# Substitutions in a minibinder against a TF-B3 domain-containing protein

The surface covered by the binder comprised a proline-bearing loop, neighbouring strands with charged and aromatic side chains, and a helix presenting a lysine and an arginine. It belonged to the target, a TF-B3 domain-containing protein from Hyphomicrobiales, of which the sequence below may be a single domain.

Target sequence: MTNLNDLTPKFRHVRLLLAREKDHPGGDREEGYDVLAPLKSDGRIDAEEWKSHRASCRVRRFRTGEEDLVGRLRRKPGGQWYFDYAEGDRDDEIGFHFGDERFVTGEYVSIERNGAMHTYQVARVERP

Starting minibinder, 82 residues: MSKREINLAIGKRVAKLLLPILDDKHKQIAIEGFEDGDPEKAKEHVAVVKKKLPPKDAELVIKQHYGNHRAMDTVVEILKNN

A model of the two together, with the target as the first chain:
Amino acid sequence: MTNLNDLTPKFRHVRLLLAREKDHPGGDREEGYDVLAPLKSDGRIDAEEWKSHRASCRVRRFRTGEEDLVGRLRRKPGGQWYFDYAEGDRDDEIGFHFGDERFVTGEYVSIERNGAMHTYQVARVERP
Amino acid sequence: MSKREINLAIGKRVAKLLLPILDDKHKQIAIEGFEDGDPEKAKEHVAVVKKKLPPKDAELVIKQHYGNHRAMDTVVEILKNN
Repeated sequence: MTNLNDLTPKFRHVRLLLAREKDHPGGDREEGYDVLAPLKSDGRIDAEEWKSHRASCRVRRFRTGEEDLVGRLRRKPGGQWYFDYAEGDRDDEIGFHFGDERFVTGEYVSIERNGAMHTYQVARVERP
Repeated sequence: MSKREINLAIGKRVAKLLLPILDDKHKQIAIEGFEDGDPEKAKEHVAVVKKKLPPKDAELVIKQHYGNHRAMDTVVEILKNN
């Protein structure tokens, strides 16, 4: 899908996993996101690099028992980031958004989804 | 009407309000404020909209700019091609 020759040295593959909750102690229902985006040295998204390489900034949502969603990393006029899934109206809610979060392995990020806040752990930050 | 058809119609309505009041410079400011998520350019666009449109129309345009990315995708396409 994304041509690796179009990536800059700042691009990282970030895996986010929904943080374990009391109601799912066994962890048998895994969900999260794979995000391909340029990061600054502090782990925050490099907005200027994103602007120049938008087509390469992709996201995949995975959830056990459900079809993966694939989309793009987009930015709201107020500066927050969100995921825009390209496939019709299957999930027509774009309430998944976050501010200037740090994506550093082991740290946590807070993401609004459908009006509720969810905590994700940064499981990996790797070169593509 | 489907949500897709509704948002297309809203986008066309907003574009009809914007095309007569935006010169090429301010079309680009509106596009970049939306597509790049540039808060300064979004505020500049809003200032132009408030100055040049009747209050009810300005309110509609501003509401869509921040709250309806599907309609705004249509607006941006129209602004780029006109």

In the starting model, binder His65 and Tyr66 lay against target Pro77 in the loop, and binder Glu35 and Asp36 paired with target Arg54 in the helix. Binder His69 rested on target Tyr82 and Ile94, while binder Arg70 and Asp73 formed salt bridges with target Asp84 and Arg74, respectively. All structures and binding outcomes were computed, not measured. Each variant was made from, and compared with, the best design so far, called the baseline.

(1) Binder Pro55, in helix 4, had no steady contact with the target and was changed to Glu. Under this substitution, predicted affinity moved sharply upward, and the variant became the baseline. Glu55 made no steady contact either, so contacts did not explain the gain; an effect on the helix or on overall charge was possible.

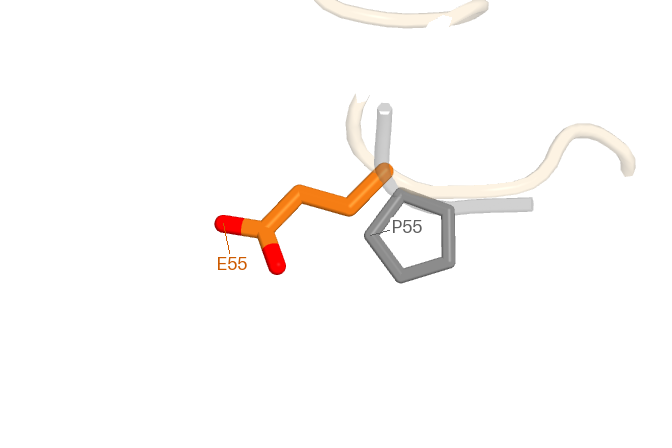
Pro55 to Glu, with the old side chain gray and the new one orange; target residues, blue in other close-ups, are too distant to be drawn. In every panel, a dashed line is a polar contact in that particular model; the text goes by what most predictions agree on, which may be fewer bonds.

(2) Binder Tyr66, which rested on target Pro77 from helix 4, was changed to Ile. Against the baseline, predicted binding was far weaker. The variant could not be placed on the target with confidence. A branched aliphatic side chain may have been a poor replacement for a flat ring, which can stack against proline.

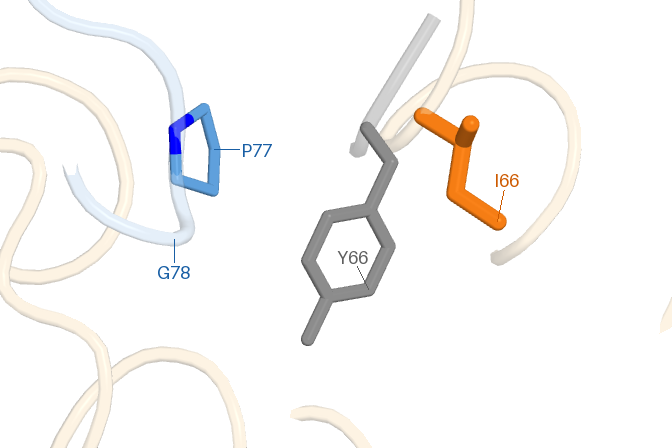
Tyr66 to Ile, with target Pro77 and Gly78.

(3) Binder Phe34, in helix 2, grazed target Arg74, Arg75 and Pro77 and was changed to Tyr. Upon this substitution, the complex was predicted to form less readily. Tyr34 made a hydrogen bond to target Arg74, which in this setting perhaps did not repay the cost of removing water from the hydroxyl.

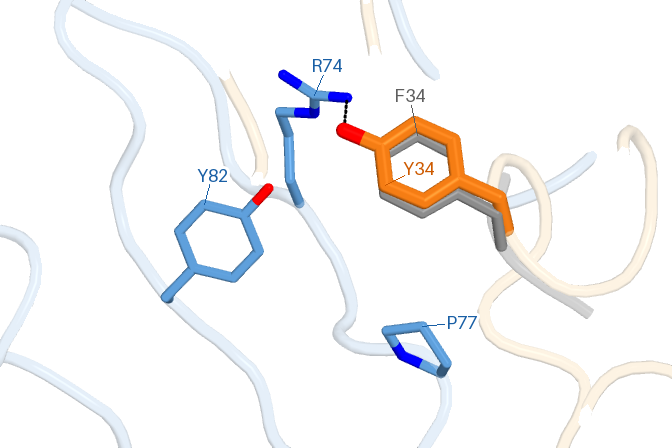
Phe34 to Tyr, with target Arg74, Pro77 and Tyr82.

(4) Binder Tyr66, still lying against target Pro77, was changed to Leu. The binder bearing Leu66 underperformed the baseline in predicted binding. Leucine only brushed the proline. Together with the isoleucine result, this suggested that hydrophobicity alone could not replace the shape and reach of tyrosine.

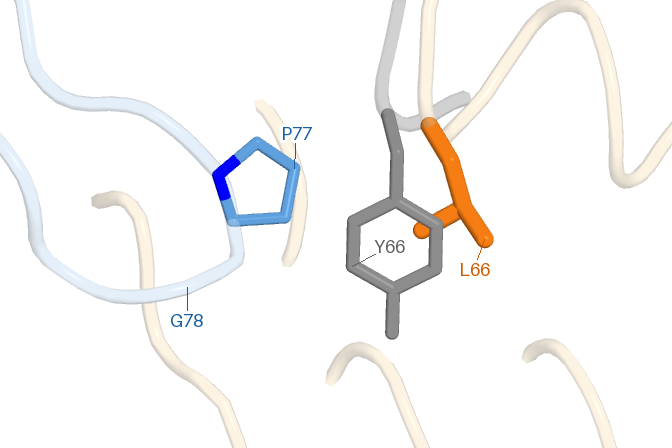
Tyr66 to Leu, with target Pro77 and Gly78.

(5) Binder Glu35, in helix 2, formed a salt bridge with target Arg54 and was changed to Leu. In the model, this appeared to leave the binder much worse at binding. Leu35 lay against the arginine, and target Pro77 gained packing from binder Phe34 but lost it from binder His65. The missing charge pair was a likely cause, although the shifted packing may have contributed.

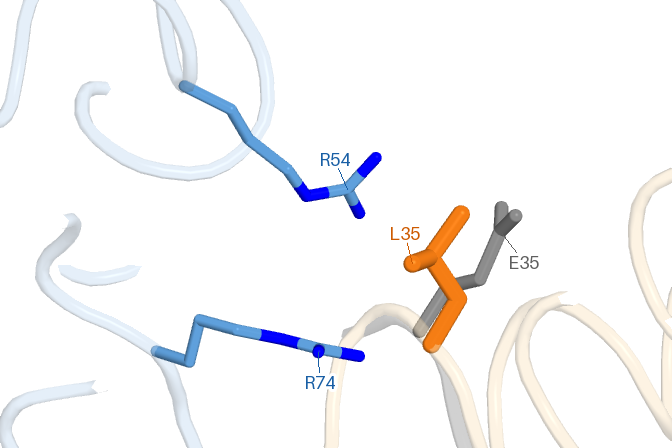
Glu35 to Leu, with target Arg54 and Arg74.

(6) Binder His65, in helix 4, sat against target Pro77 and was changed to Phe. The change increased computed affinity and joined Glu55 in the baseline. Phe65 kept the same contact, and its less polar ring probably suited the hydrocarbon face of proline better.

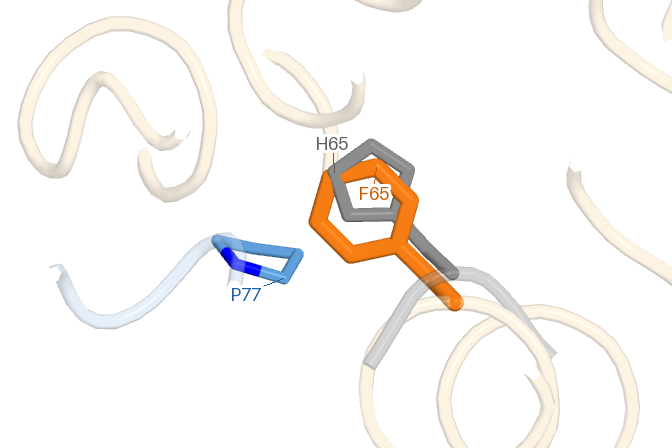
His65 to Phe, with target Pro77.

(7) Binder Lys56, a helix 4 residue without a stable target contact, was changed to Glu. Under this charge reversal, predicted affinity hardly moved, and Lys56 was retained. Glu56 also stayed clear of the target, and the result suggested that added negative charge in this region was not sufficient for a gain.

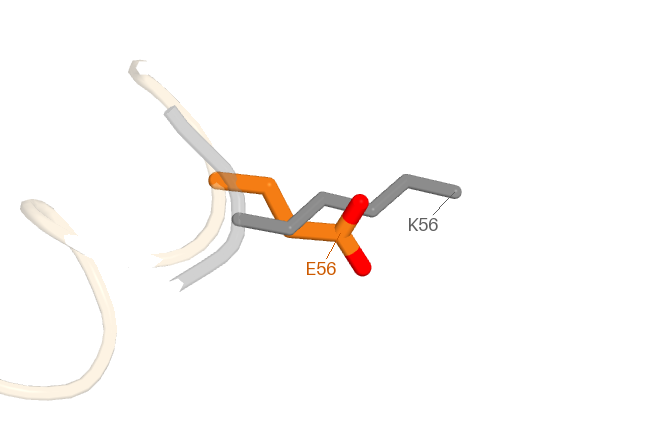
Lys56 to Glu, with no target residue near enough to be drawn.

(8) Binder Phe34, lightly touching target Arg74, Arg75 and Pro77, was again changed to Tyr, now alongside Phe65. Relative to the baseline, predicted binding was about equivalent, and Phe34 stayed. Tyr34 hydrogen-bonded to target Arg74 and this time also packed against Pro77. That packing may have offset the penalty seen in variant 3.

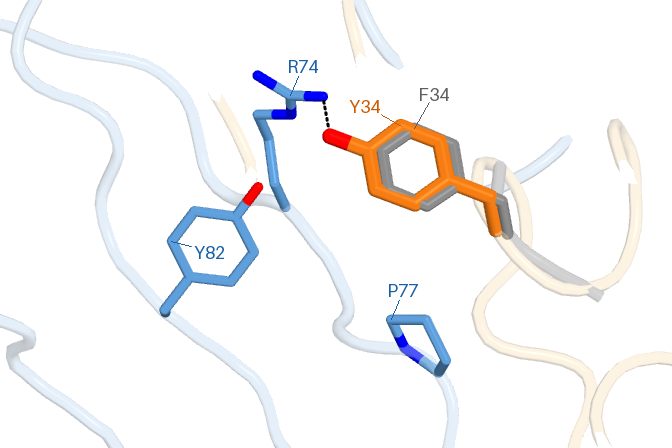
Phe34 to Tyr, with target Arg74, Pro77 and Tyr82.

(9) Binder Asp36, in helix 2, lay against target Lys51 and formed a salt bridge with Arg54; it was changed to Glu. Upon this lengthening, the complex was expected to form less readily. Glu36 kept the lysine contact but lost the salt bridge. Also lost were a backbone hydrogen bond between binder Glu35 and target Arg54 and the packing of binder Ala42 on target Pro77. Since charge was conserved, the extra methylene probably disturbed the fit.

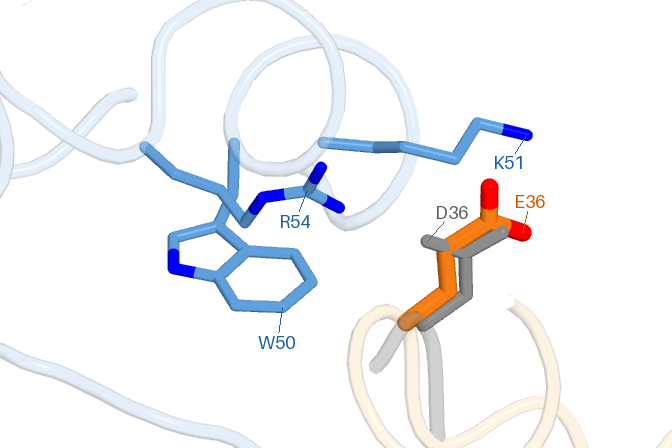
Asp36 to Glu, with target Trp50, Lys51 and Arg54.

(10) Three binder substitutions were combined: Gly33 to Ala and Phe34 to Tyr in helix 2, and Asp73 to Glu in helix 5. Gly33 had grazed target Pro77, Phe34 had brushed target Arg74, Arg75 and Pro77, and Asp73 had paired with target Arg74. The binder bearing all three fell far below the baseline in predicted binding. Ala33 still grazed the proline, and Tyr34 hydrogen-bonded to target Arg74. Glu73 kept the salt bridge but lay near target Asp84. Repulsion there or crowding at binder position 33 was plausible, but neither was isolated.

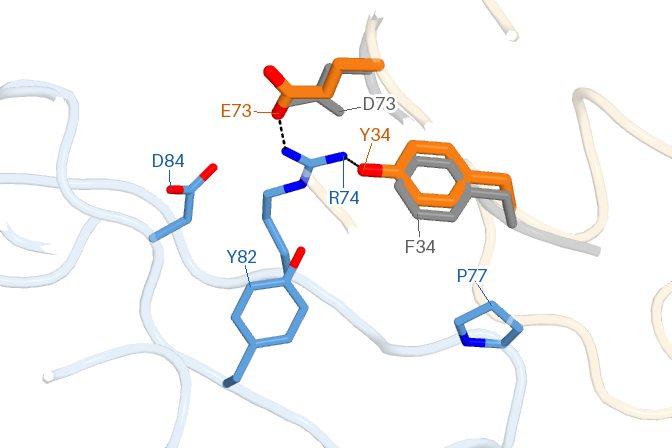
Phe34 to Tyr and Asp73 to Glu, with target Arg74, Pro77, Tyr82 and Asp84.

(11) Binder Ser2 was changed to Glu, Arg4 to Tyr and His69 to Arg. Ser2, in a loop, had no steady contact; Arg4, in helix 1, just reached target Asp89; and His69, in helix 5, rested on target Tyr82. In the model, the combination appeared to leave the binder worse at binding. Neither Glu2 nor Tyr4 engaged the target. Arg69 kept the tyrosine contact and paired with target Asp84, but approached target Arg74. That repulsion may have outweighed the new salt bridge, although the other substitutions could have contributed.

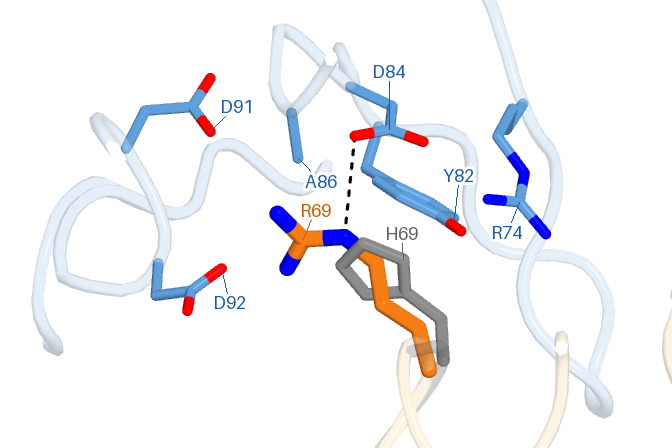
His69 to Arg, with target residues including Arg74, Tyr82 and Asp84.

(12) Binder Gly33, in marginal contact with target Pro77, was changed to Asp. The change greatly decreased computed affinity. Asp33 remained marginal, but contacts appeared elsewhere: binder Arg4 paired with target Asp89, binder Pro39 met target Gly79, and binder Lys41 approached the like charge of target Lys51. These shifts suggested that a side chain at position 33 disturbed the binder's seating, which would also fit variant 10.

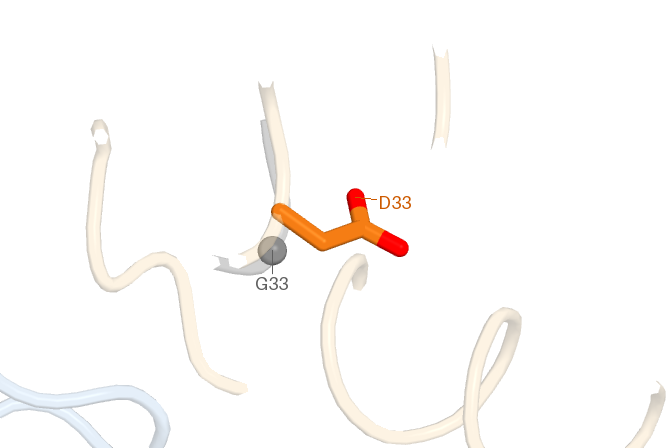
Gly33 to Asp, with no target residue near enough to be drawn.

(13) Binder Phe34 was changed to Trp, Glu35 to Asp and His69 to Phe. Phe34 had skimmed target Arg74, Arg75 and Pro77, Glu35 had shared a backbone hydrogen bond with target Arg54, and His69 had rested on target Tyr82. Under these substitutions, predicted affinity moved steeply downward. Trp34 packed against the proline, Asp35 kept the hydrogen bond, and Phe69 lay on target Lys76, Tyr82 and Ile94. These contacts did not explain the loss, and no single substitution could be blamed.

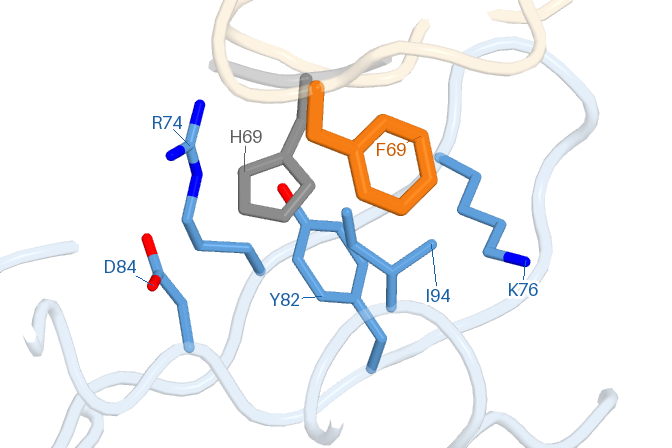
His69 to Phe, with target Arg74, Lys76, Tyr82, Asp84 and Ile94.

(14) Binder Arg4, at the edge of contact with target Asp89, was changed to Lys. Compared with the baseline, modelled binding was roughly equivalent, and Arg4 was kept. Lys4 made no lasting contact, suggesting that the original one had contributed little.

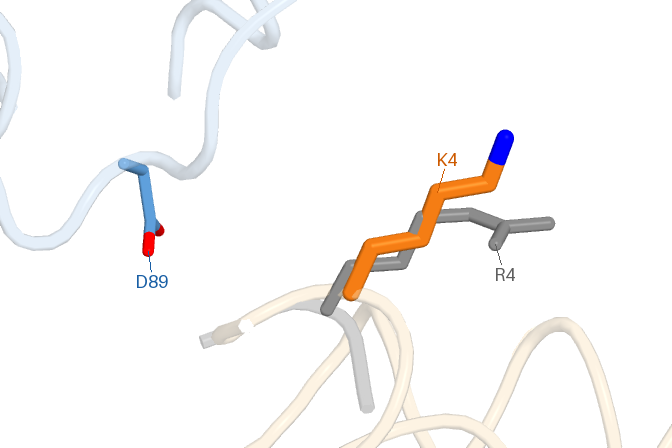
Arg4 to Lys, with target Asp89.

(15) Binder Ala42, in helix 3, sat against target Pro77 and was changed to Ile. Upon this substitution, the complex was predicted to form far less readily. No reliable binding arrangement emerged. The bulky, branched side chain probably did not fit the space beside the proline.

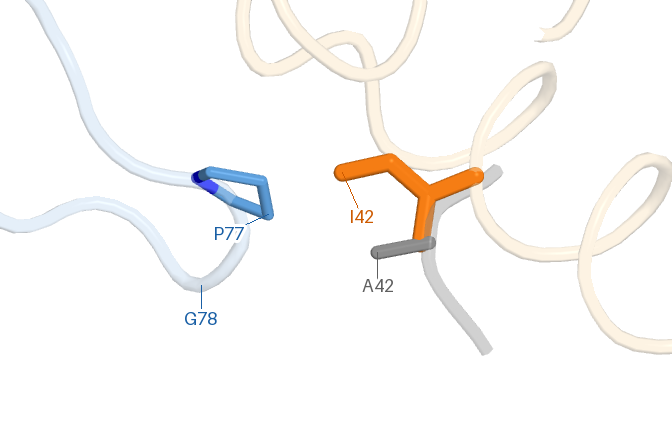
Ala42 to Ile, with target Pro77 and Gly78.

(16) Binder Gly11 was changed to Ala, Phe34 to Tyr and Ala42 to Ser. Gly11, in helix 1, had no steady contact; Phe34 had grazed target Arg74, Arg75 and Pro77; and Ala42 had packed against that proline. The binder bearing these substitutions outperformed the baseline in predicted binding, and all three were kept. Ala11 remained off the interface. Tyr34 hydrogen-bonded to target Arg74 and Ser42 to the backbone of target Pro77, and both packed on the proline. Binder Arg70 gained a salt bridge with target Asp89 and no longer lay close to Arg74. The added polar contacts may have helped, as may a steadier helix 1, but the contributions could not be separated.

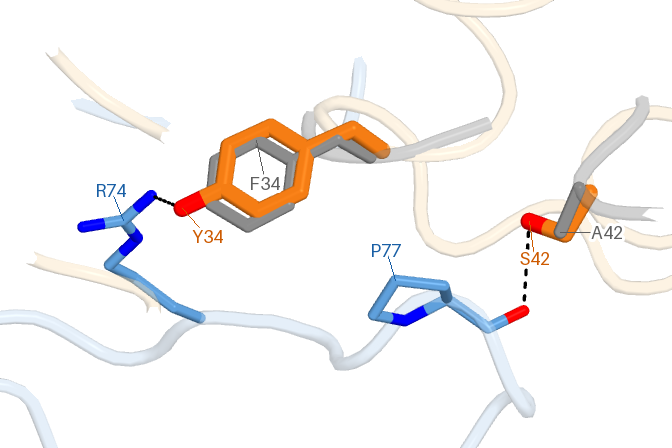
Phe34 to Tyr and Ala42 to Ser, with target Arg74 and Pro77.

Variant 16 was the best design overall, with a confidently modelled interface and far better predicted binding than the start. It carried Gly11 to Ala, Phe34 to Tyr, Ala42 to Ser, Pro55 to Glu and His65 to Phe.

Final sequence: MSKREINLAIAKRVAKLLLPILDDKHKQIAIEGYEDGDPEKSKEHVAVVKKKLPEKDAELVIKQFYGNHRAMDTVVEILKNN

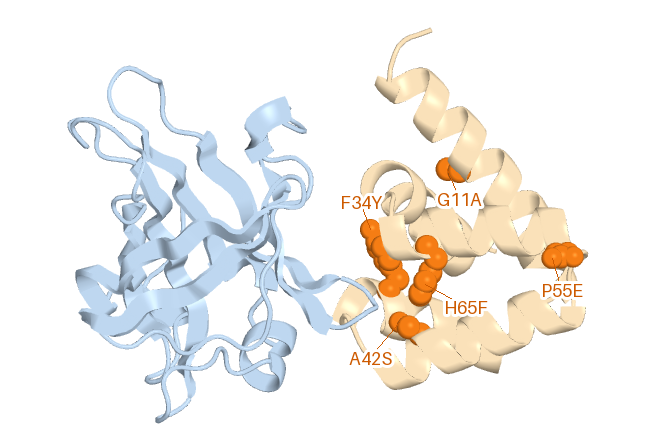
The final complex, with the target pale blue, the binder pale orange and side chains differing from the start as orange spheres.

The predictions favored a binder that surrounded target Pro77 with aromatic rings, Phe at position 65 and Tyr at 66, and with a small residue, Ala or Ser, at 42. Binder Tyr34 could reach both that proline and target Arg74, but accompanied a gain only alongside Ala11 and Ser42. At the target helix bearing Lys51 and Arg54, the predictions favored binder Glu35 and the short acid Asp36. Binder helix 5 retained His69 against target Tyr82 and Asp84, Arg70 against target Asp84 and Asp89, and Asp73 against target Arg74, although none was varied alone. Away from the interface, Glu was strongly preferred to Pro at binder position 55. The binder changes to avoid, by these predictions, were branched aliphatic residues at 66, bulk at 42, loss of the acid at 35, a longer acid at 36, and Asp, or possibly any side chain, in place of Gly33.